The binder covers a patch of strand surface, the neighbouring loops and the end of a helix on an ACT domain-containing protein from a Candidatus Bathyarchaeota archaeon. The patch mixes small and hydrophobic side chains with a few charged ones. The binder is a nanobody of 112 residues, numbered sequentially like the target and not by an antibody scheme.

Target sequence: MCGEYMLSIDGIGSIDTVIKSLLVIRRSRLKFRSVEATTNGYGVKIKIRINGLDDEASWIARKIESIASIASVQLLKGDC

Starting nanobody: EVQLVESGGGLVQAGGSLRLSCVASGILPPDSILAWYRQPPGNERDWVATIFEDRAKSADSVKGRFTVSRDNAKNTLYLQMNSLEPEDTATYYCWDQYNNIWGQGTLVTVSS

Predicted structure:
Amino acid sequence: MCGEYMLSIDGIGSIDTVIKSLLVIRRSRLKFRSVEATTNGYGVKIKIRINGLDDEASWIARKIESIASIASVQLLKGDC
Amino acid sequence: EVQLVESGGGLVQAGGSLRLSCVASGILPPDSILAWYRQPPGNERDWVATIFEDRAKSADSVKGRFTVSRDNAKNTLYLQMNSLEPEDTATYYCWDQYNNIWGQGTLVTVSS
């Protein structure tokens, strides 16, 4: 699946961290596919599936990583 | 199982400094997310600072005053607290996201 990426995000907090991550994607040219998130109230794990260009996916991953409540972002490329 | 032990808390005058330590009993992965939280008396546990690899981030309320760091050789997480205010009075906890474990906490009291 060319142009498919998954963002694997680890952060602190709960729903506000998820919302902030999705707002970055909403303001991008990437096509949103799905989001999965789990939280225990202190930490949150988020997986977002998107389609788009390599350069924009990489730039968006770095932009999400700059959010204070986000500790790490890993960008995983789908099959091509 | 990894256990976390905080130390360095105590009574300090406003404007003073303290350095908290959190020592892990086991090896923490280098890519583990480590954090400091604090619980003021009668309040919920609030995020203070997080470190992942070399990237440190902190809450707005402590930005510029508190610095989180870690020493992987000593399996230790630090919180350097400067310009302390009475509002910083709390029990401070370290948290390891990878194992989802907390320390028992260390009390910091800042007197005016």

Every structure and ranking here comes from a computer prediction, with no assay behind it. Each round makes one or more swaps in the nanobody and is compared with the reference, the best design up to that point.

What does R55→K do in CDR2?

It ranks about level with the starting design, which stays the reference. The binder's R55 forms a salt bridge with E65 on the target's helix, and lysine forms it too. Either long, positive side chain seems able to reach this carboxylate.

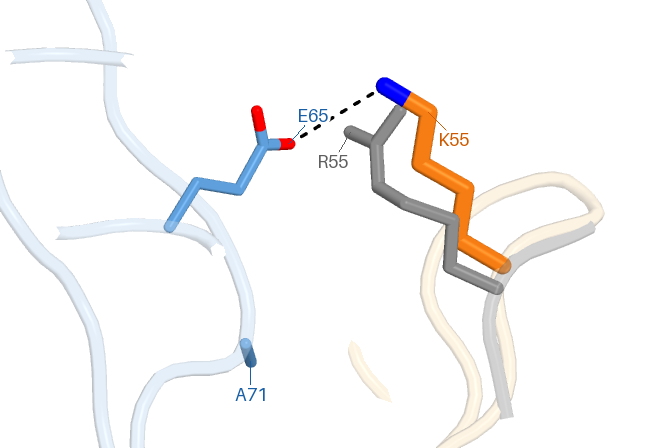
R55→K beside the target's E65 and A71, with the old side chain gray, the new one orange and target residues blue. These views use one predicted model apiece and draw its polar contacts as dashes; the text follows the consensus of the predictions, so the two can differ.

How does F52→L + K57→V + Q97→E fare?

It ranks far lower, and the model cannot place it reliably. In the reference, F52 rests on the target's A71 and S72, while K57 hydrogen-bonds to the backbone of the target's E65, I67 and I70. Valine's side chain cannot make such bonds. In CDR3, position 97 gains a negative charge near the target's D10, which Q97 only grazes. Any of these could contribute.

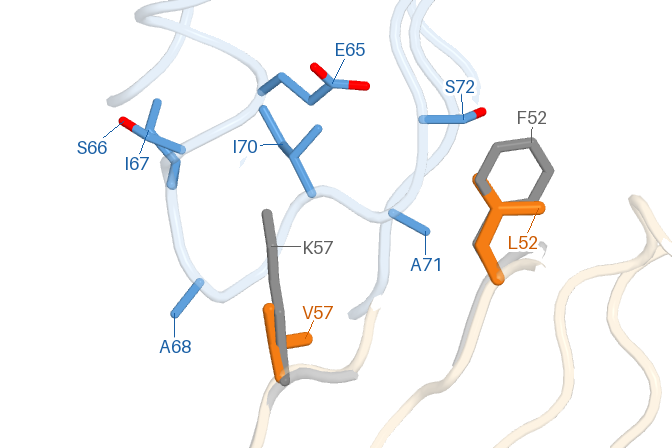
K57→V and F52→L laid onto the reference pose, with the target's E65 to A68 and I70 to S72.

What about K57→N alone?

The design ranks lower. Asparagine still lies against the target's A68 and bonds to the I70 backbone, but loses the bonds to E65 and I67. The binder's R55 picks up a bond to the target's A71 backbone, evidently without making up the difference. Lysine's reach and charge probably suit the backbone oxygens exposed where the helix ends.

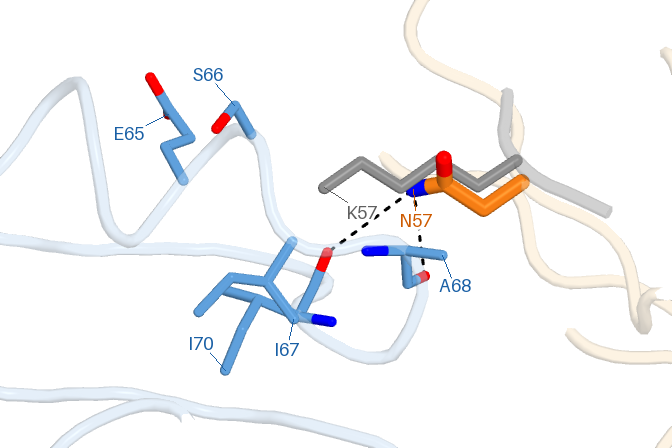
K57→N beside the target's E65 to A68 and I70.

Where does F52→Y + R55→Q + W95→R land?

Far lower, with no dependable model of the complex. Position 52 stays aromatic, but glutamine lacks the charge for a salt bridge to the target's E65. In CDR3, a flexible, charged arginine replaces the tryptophan that lies against the target's Y42 and G43. Both losses are plausible causes, though this round cannot separate them.

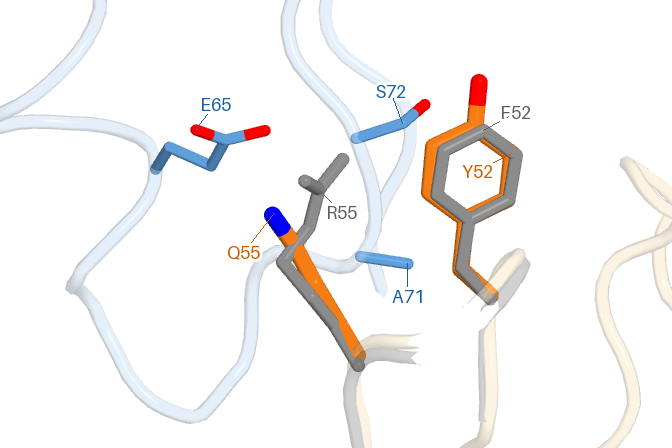
F52→Y and R55→Q laid onto the reference pose, with the target's E65, A71 and S72.

What comes of F52→Y + Y98→R?

The pair ranks higher and becomes the reference. Tyrosine covers the target's A71 and S72 as phenylalanine did, and neither residue at CDR3 position 98 holds a steady contact here. The contacts do not explain the gain, and neither swap can claim it alone. Tyrosine at 52 is at least unlikely to have caused the previous round's drop by itself.

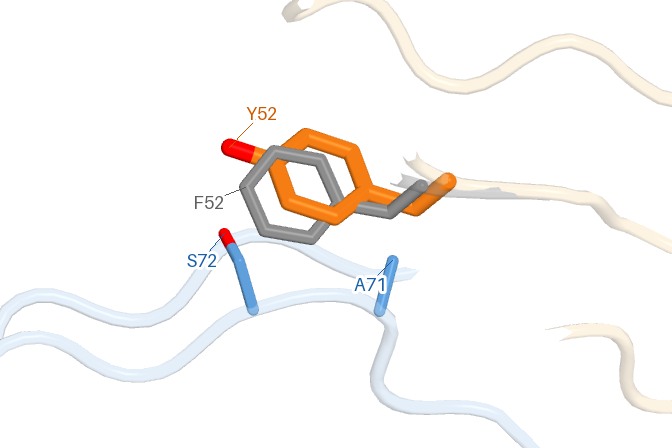
F52→Y beside the target's A71 and S72.

Does S58→Y make a difference?

The ranking hardly moves, and the reference keeps serine. Although it sits next to K57 in CDR2, position 58 makes no lasting contact with the target as either residue, so the added ring apparently has nothing to engage.

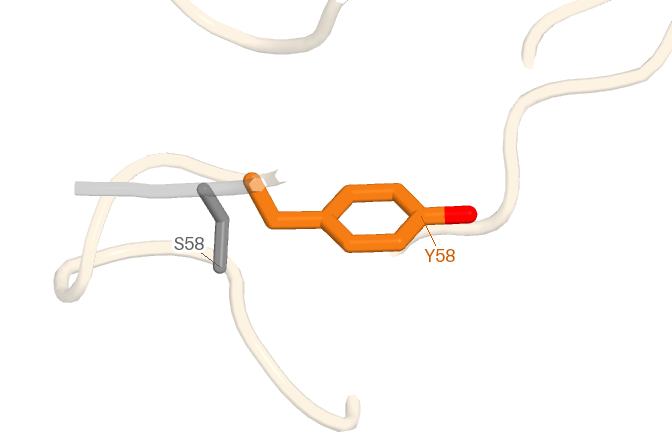
S58→Y, with no target residue close enough to be drawn.

What happens with A35→G + R55→S + N100→M?

This variant falls far lower, and its placement is uncertain. Serine is too short and uncharged to keep the salt bridge to the target's E65. Methionine replaces a polar CDR3 residue that brushes the target's N40. A35, in CDR1, has no steady target contact, but glycine there might loosen the nanobody's own structure. The cause remains open.

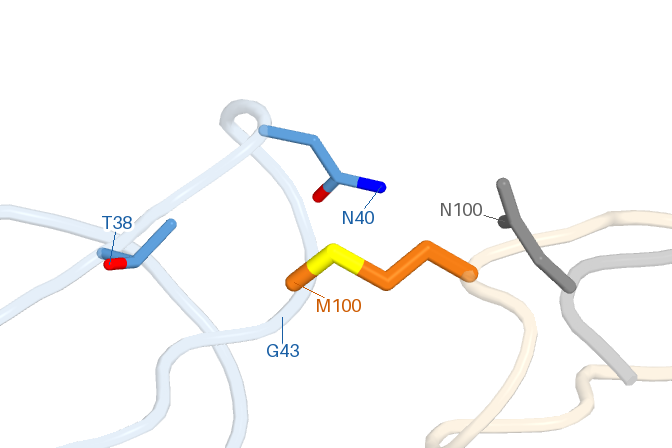
N100→M beside the target's T38, N40 and G43.

How does I33→N + T50→I + S58→R compare?

It ranks far lower. In CDR1, I33 sits against the target's D10 and A71, and asparagine trades that for a hydrogen bond to D10. In CDR2, isoleucine at 50 presses on the target's I12 and A71, where threonine only skimmed I12, and R58 finds no steady partner. The binder's K57 gains contact with the target's I70, but Y52 loses A71. The new contacts may not repay the disturbed packing around A71.

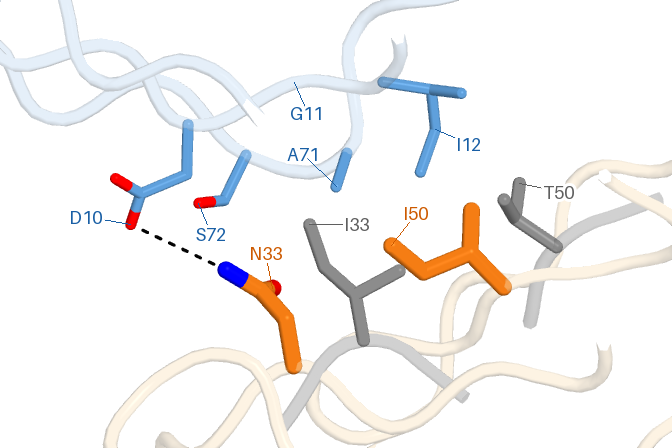
I33→N and T50→I beside the target's D10, G11, I12, A71 and S72.

What is the effect of K57→W?

This single swap ranks far lower and leaves the model unsure how the proteins meet. A rigid, neutral indole is unlikely to reproduce lysine's bonds to the backbone of the target's E65, I67 and I70. With both a shorter and a bulkier replacement ranking lower, the site seems to prefer a long, slender, charged donor.

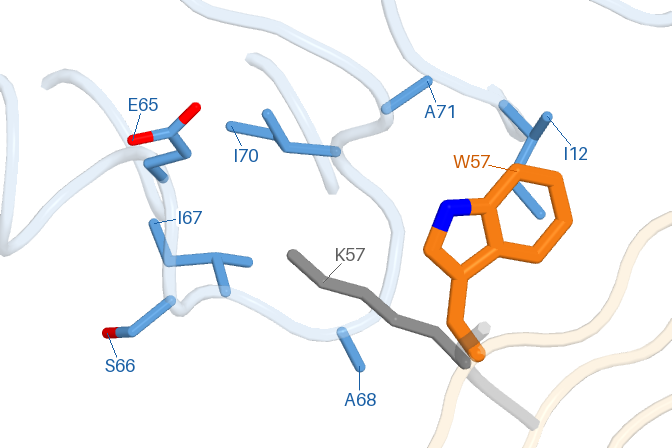
K57→W beside the target's I12, E65 to A68, I70 and A71.

And T50→D + K57→D?

Far lower is the result, with no trustworthy binding arrangement. Aspartate at 57 cannot donate lysine's hydrogen bonds and would bring negative charge toward the target's backbone oxygens. Aspartate at 50 would put a charge beside the target's hydrophobic I12. Either could be costly.

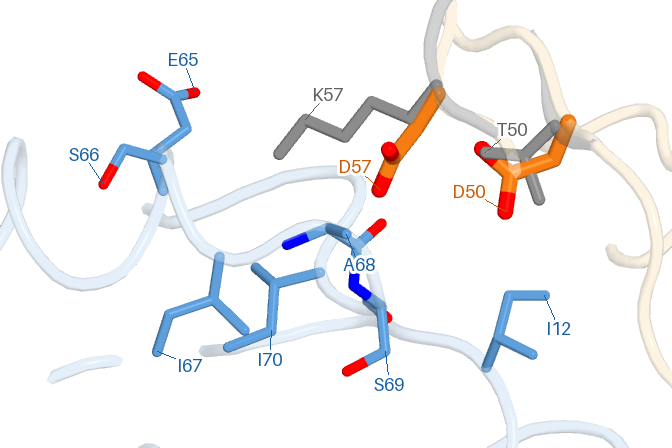
K57→D and T50→D laid onto the reference pose, with the target's I12 and E65 to I70.

What follows from I33→V + R55→W?

The pair ranks far lower and yields no reliable complex. Valine offers less surface to the target's D10 and A71 than isoleucine, and tryptophan cannot pair by charge with the target's E65. Each neutral replacement at 55 so far has arrived with other swaps, so the need for that charge remains an inference.

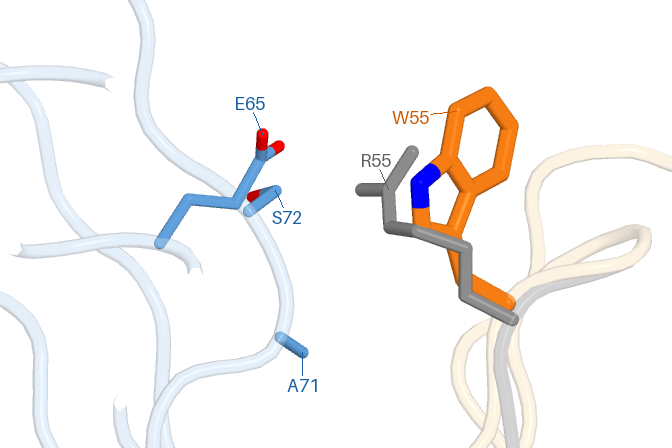
R55→W laid onto the reference pose, with the target's E65, A71 and S72.

How do I33→Y + Y52→V perform together?

They rank far lower, and the docking is left in doubt. Both original residues touch the target's A71, with I33 also on D10 and Y52 on S72. The swaps enlarge one and shrink the other, which may crowd the target's D10 while uncovering S72.

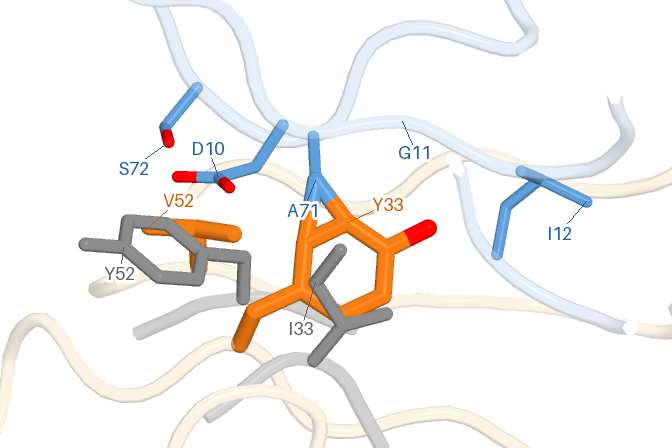
I33→Y and Y52→V beside the target's D10, G11, I12, A71 and S72.

Where do I33→V + T50→W + W95→M leave the design?

It ends up far lower, without a convincing fit to the target. Valine trims the side chain on the target's D10 and A71, tryptophan adds considerable bulk beside its I12, and methionine removes the ring lying on its Y42 and G43. Crowding and lost packing are both possible explanations.

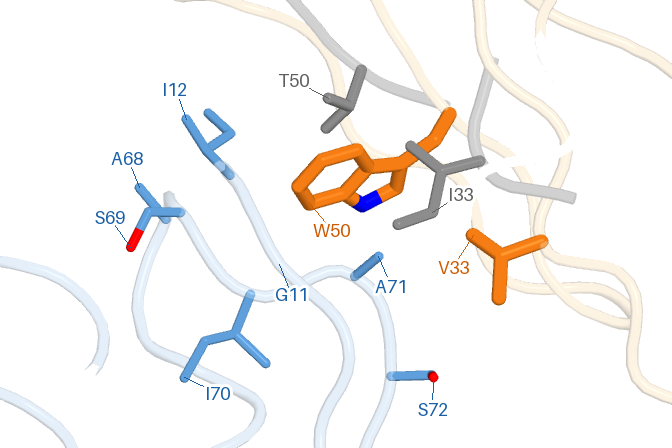
T50→W and I33→V beside the target's G11, I12 and A68 to S72.

What does R55→K do now that the reference carries Y52 and R98?

It ranks about the same, so arginine stays. Lysine again preserves the salt bridge to the target's E65, suggesting that the charge matters more than which group carries it.

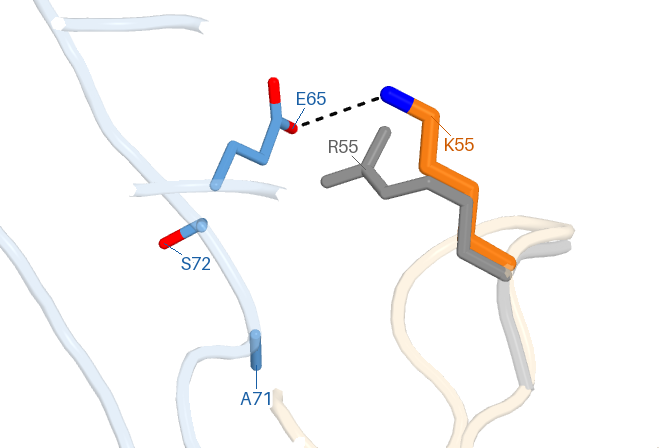
R55→K beside the target's E65, A71 and S72.

How does W95→Y turn out?

It ranks higher and takes over as the reference. Tyrosine keeps the contact with the target's Y42, gives up G43 and adds a hydrogen bond to N40. The binder's Q97 now settles against the target's G43, while R55 and K57 gain packing with the target's E65 and I70, respectively. A smaller ring with a polar tip seems to suit this loop while letting other residues fit more closely.

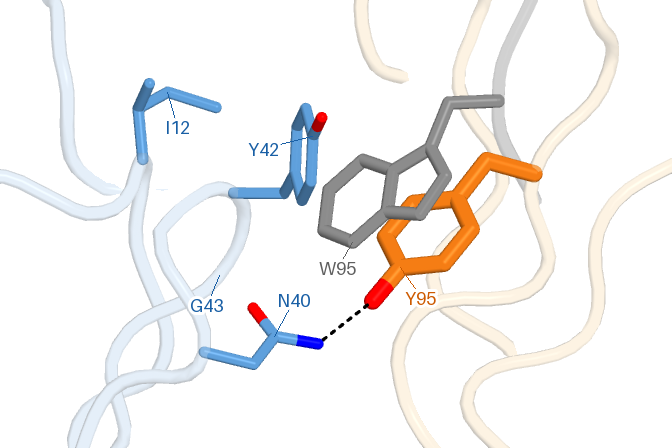
W95→Y beside the target's I12, N40, Y42 and G43.

What does Q97→Y do in this setting?

The design drops far lower. In the reference, Q97 hydrogen-bonds to the backbone of the target's G11 and lies against G43. Tyrosine keeps only the G43 contact, and the binder's I33 loses its hold on the target's A71. In these surroundings, the ring appears to give up a useful bond without finding another.

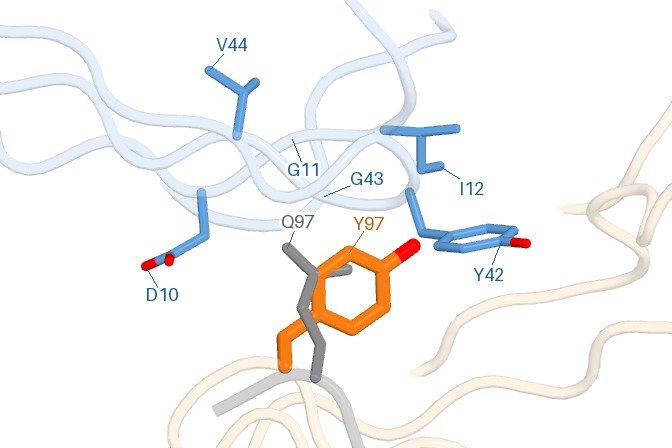
Q97→Y beside the target's D10, G11, I12, Y42, G43 and V44.

Does S32→A + R55→K + N100→D shift the ranking?

It comes out about even, and the reference stands. Position 32 in CDR1 makes no steady target contact either way. Lysine retains the salt bridge to the target's E65, though not arginine's packing against it, and aspartate bonds to the target's N40 as asparagine did. The polar pairings survive, which fits the unchanged ranking.

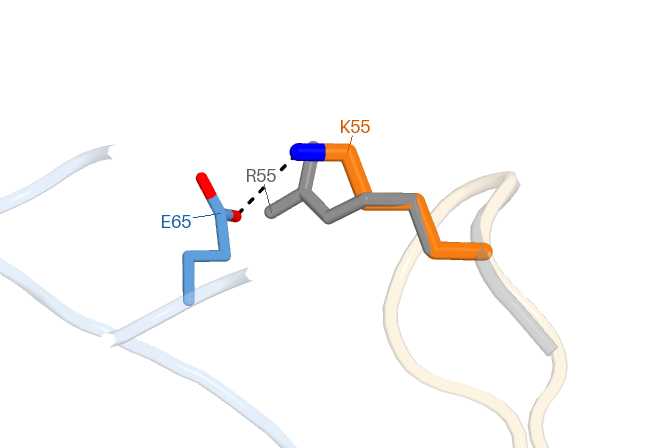
R55→K beside the target's E65.

What is the result of E53→K + Y95→W + Q97→Y?

This combination ranks higher and becomes the reference. The restored W95 gives up the bond to the target's N40 and lies on Y42 and G43. Y97 loses glutamine's bond to the target's G11, but now hydrogen-bonds to its D10 and V44 backbone and rests against D10 and G43. The binder's K57 loses its packing on the target's I70, and CDR2 position 53 has no steady contact before or after.

The same Q97→Y ranked far lower on its own, so its value depends on its surroundings. W95 may help seat the ring, although a longer-range effect of the charge reversal at 53 cannot be excluded.

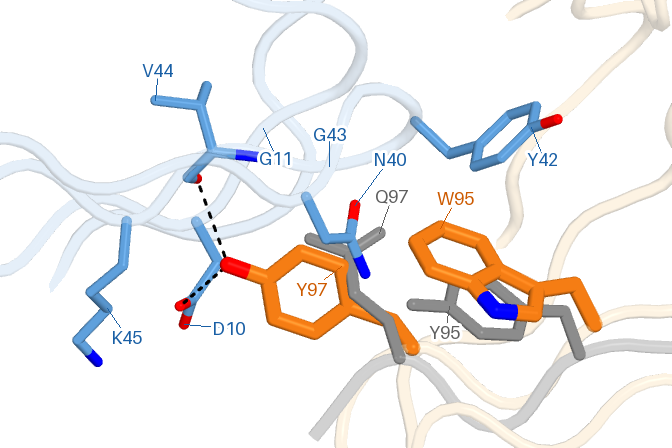
Q97→Y and Y95→W beside the target's D10, G11, N40 and Y42 to K45.

How does R55→K + N100→D compare with this reference?

The two designs rank about equally, and neither swap is kept. As before, K55 holds the salt bridge to the target's E65 without arginine's packing, and D100 keeps the hydrogen bond to the target's N40.

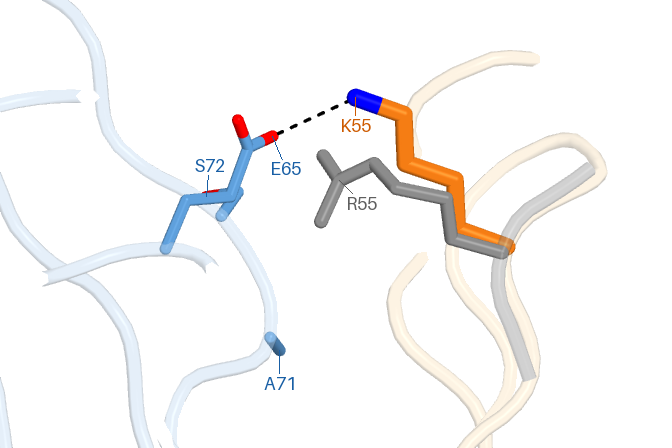
R55→K beside the target's E65, A71 and S72.

Which design is best overall?

It is the starting nanobody with F52→Y + E53→K + Q97→Y + Y98→R. It ranks far higher than the start, and its interface is predicted with confidence. In this model R98 also forms a salt bridge with the target's D10, a contact not seen when that arginine was introduced.

Its sequence is: EVQLVESGGGLVQAGGSLRLSCVASGILPPDSILAWYRQPPGNERDWVATIYKDRAKSADSVKGRFTVSRDNAKNTLYLQMNSLEPEDTATYYCWDYRNNIWGQGTLVTVSS

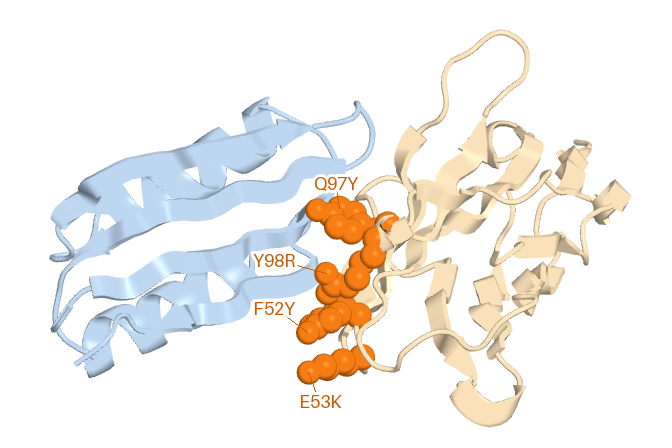
The whole final complex, with the target pale blue, the binder pale orange and the side chains that differ from the start as orange spheres.

What does this target want from a binder?

At the end of the target's helix, the predictions favor lysine at binder position 57, bonding to the backbone of E65, I67 and I70, and arginine or lysine at 55, pairing with E65. Around the target's A71, they favor keeping isoleucine at 33 and an aromatic ring at 52, though these positions were only varied alongside others.

Near the target's Y42, they favor an aromatic residue at binder position 95, chosen together with 97. Y95 works with Q97, while Y97 works in the design carrying W95 and K53, where both Y97 and R98 engage the target's D10. Asparagine or aspartate at 100 serves the target's N40. The framework supplies contacts that no round tested, with Y37, R45 and W102 on the target's Y42 and W47 on its I12.

The predictions argue most directly against replacing K57 and against pairing Y95 with Y97. More tentatively, since these swaps came in groups, they disfavor a neutral residue at 55, a non-aromatic one at 52 or 95, and changes to I33 or T50.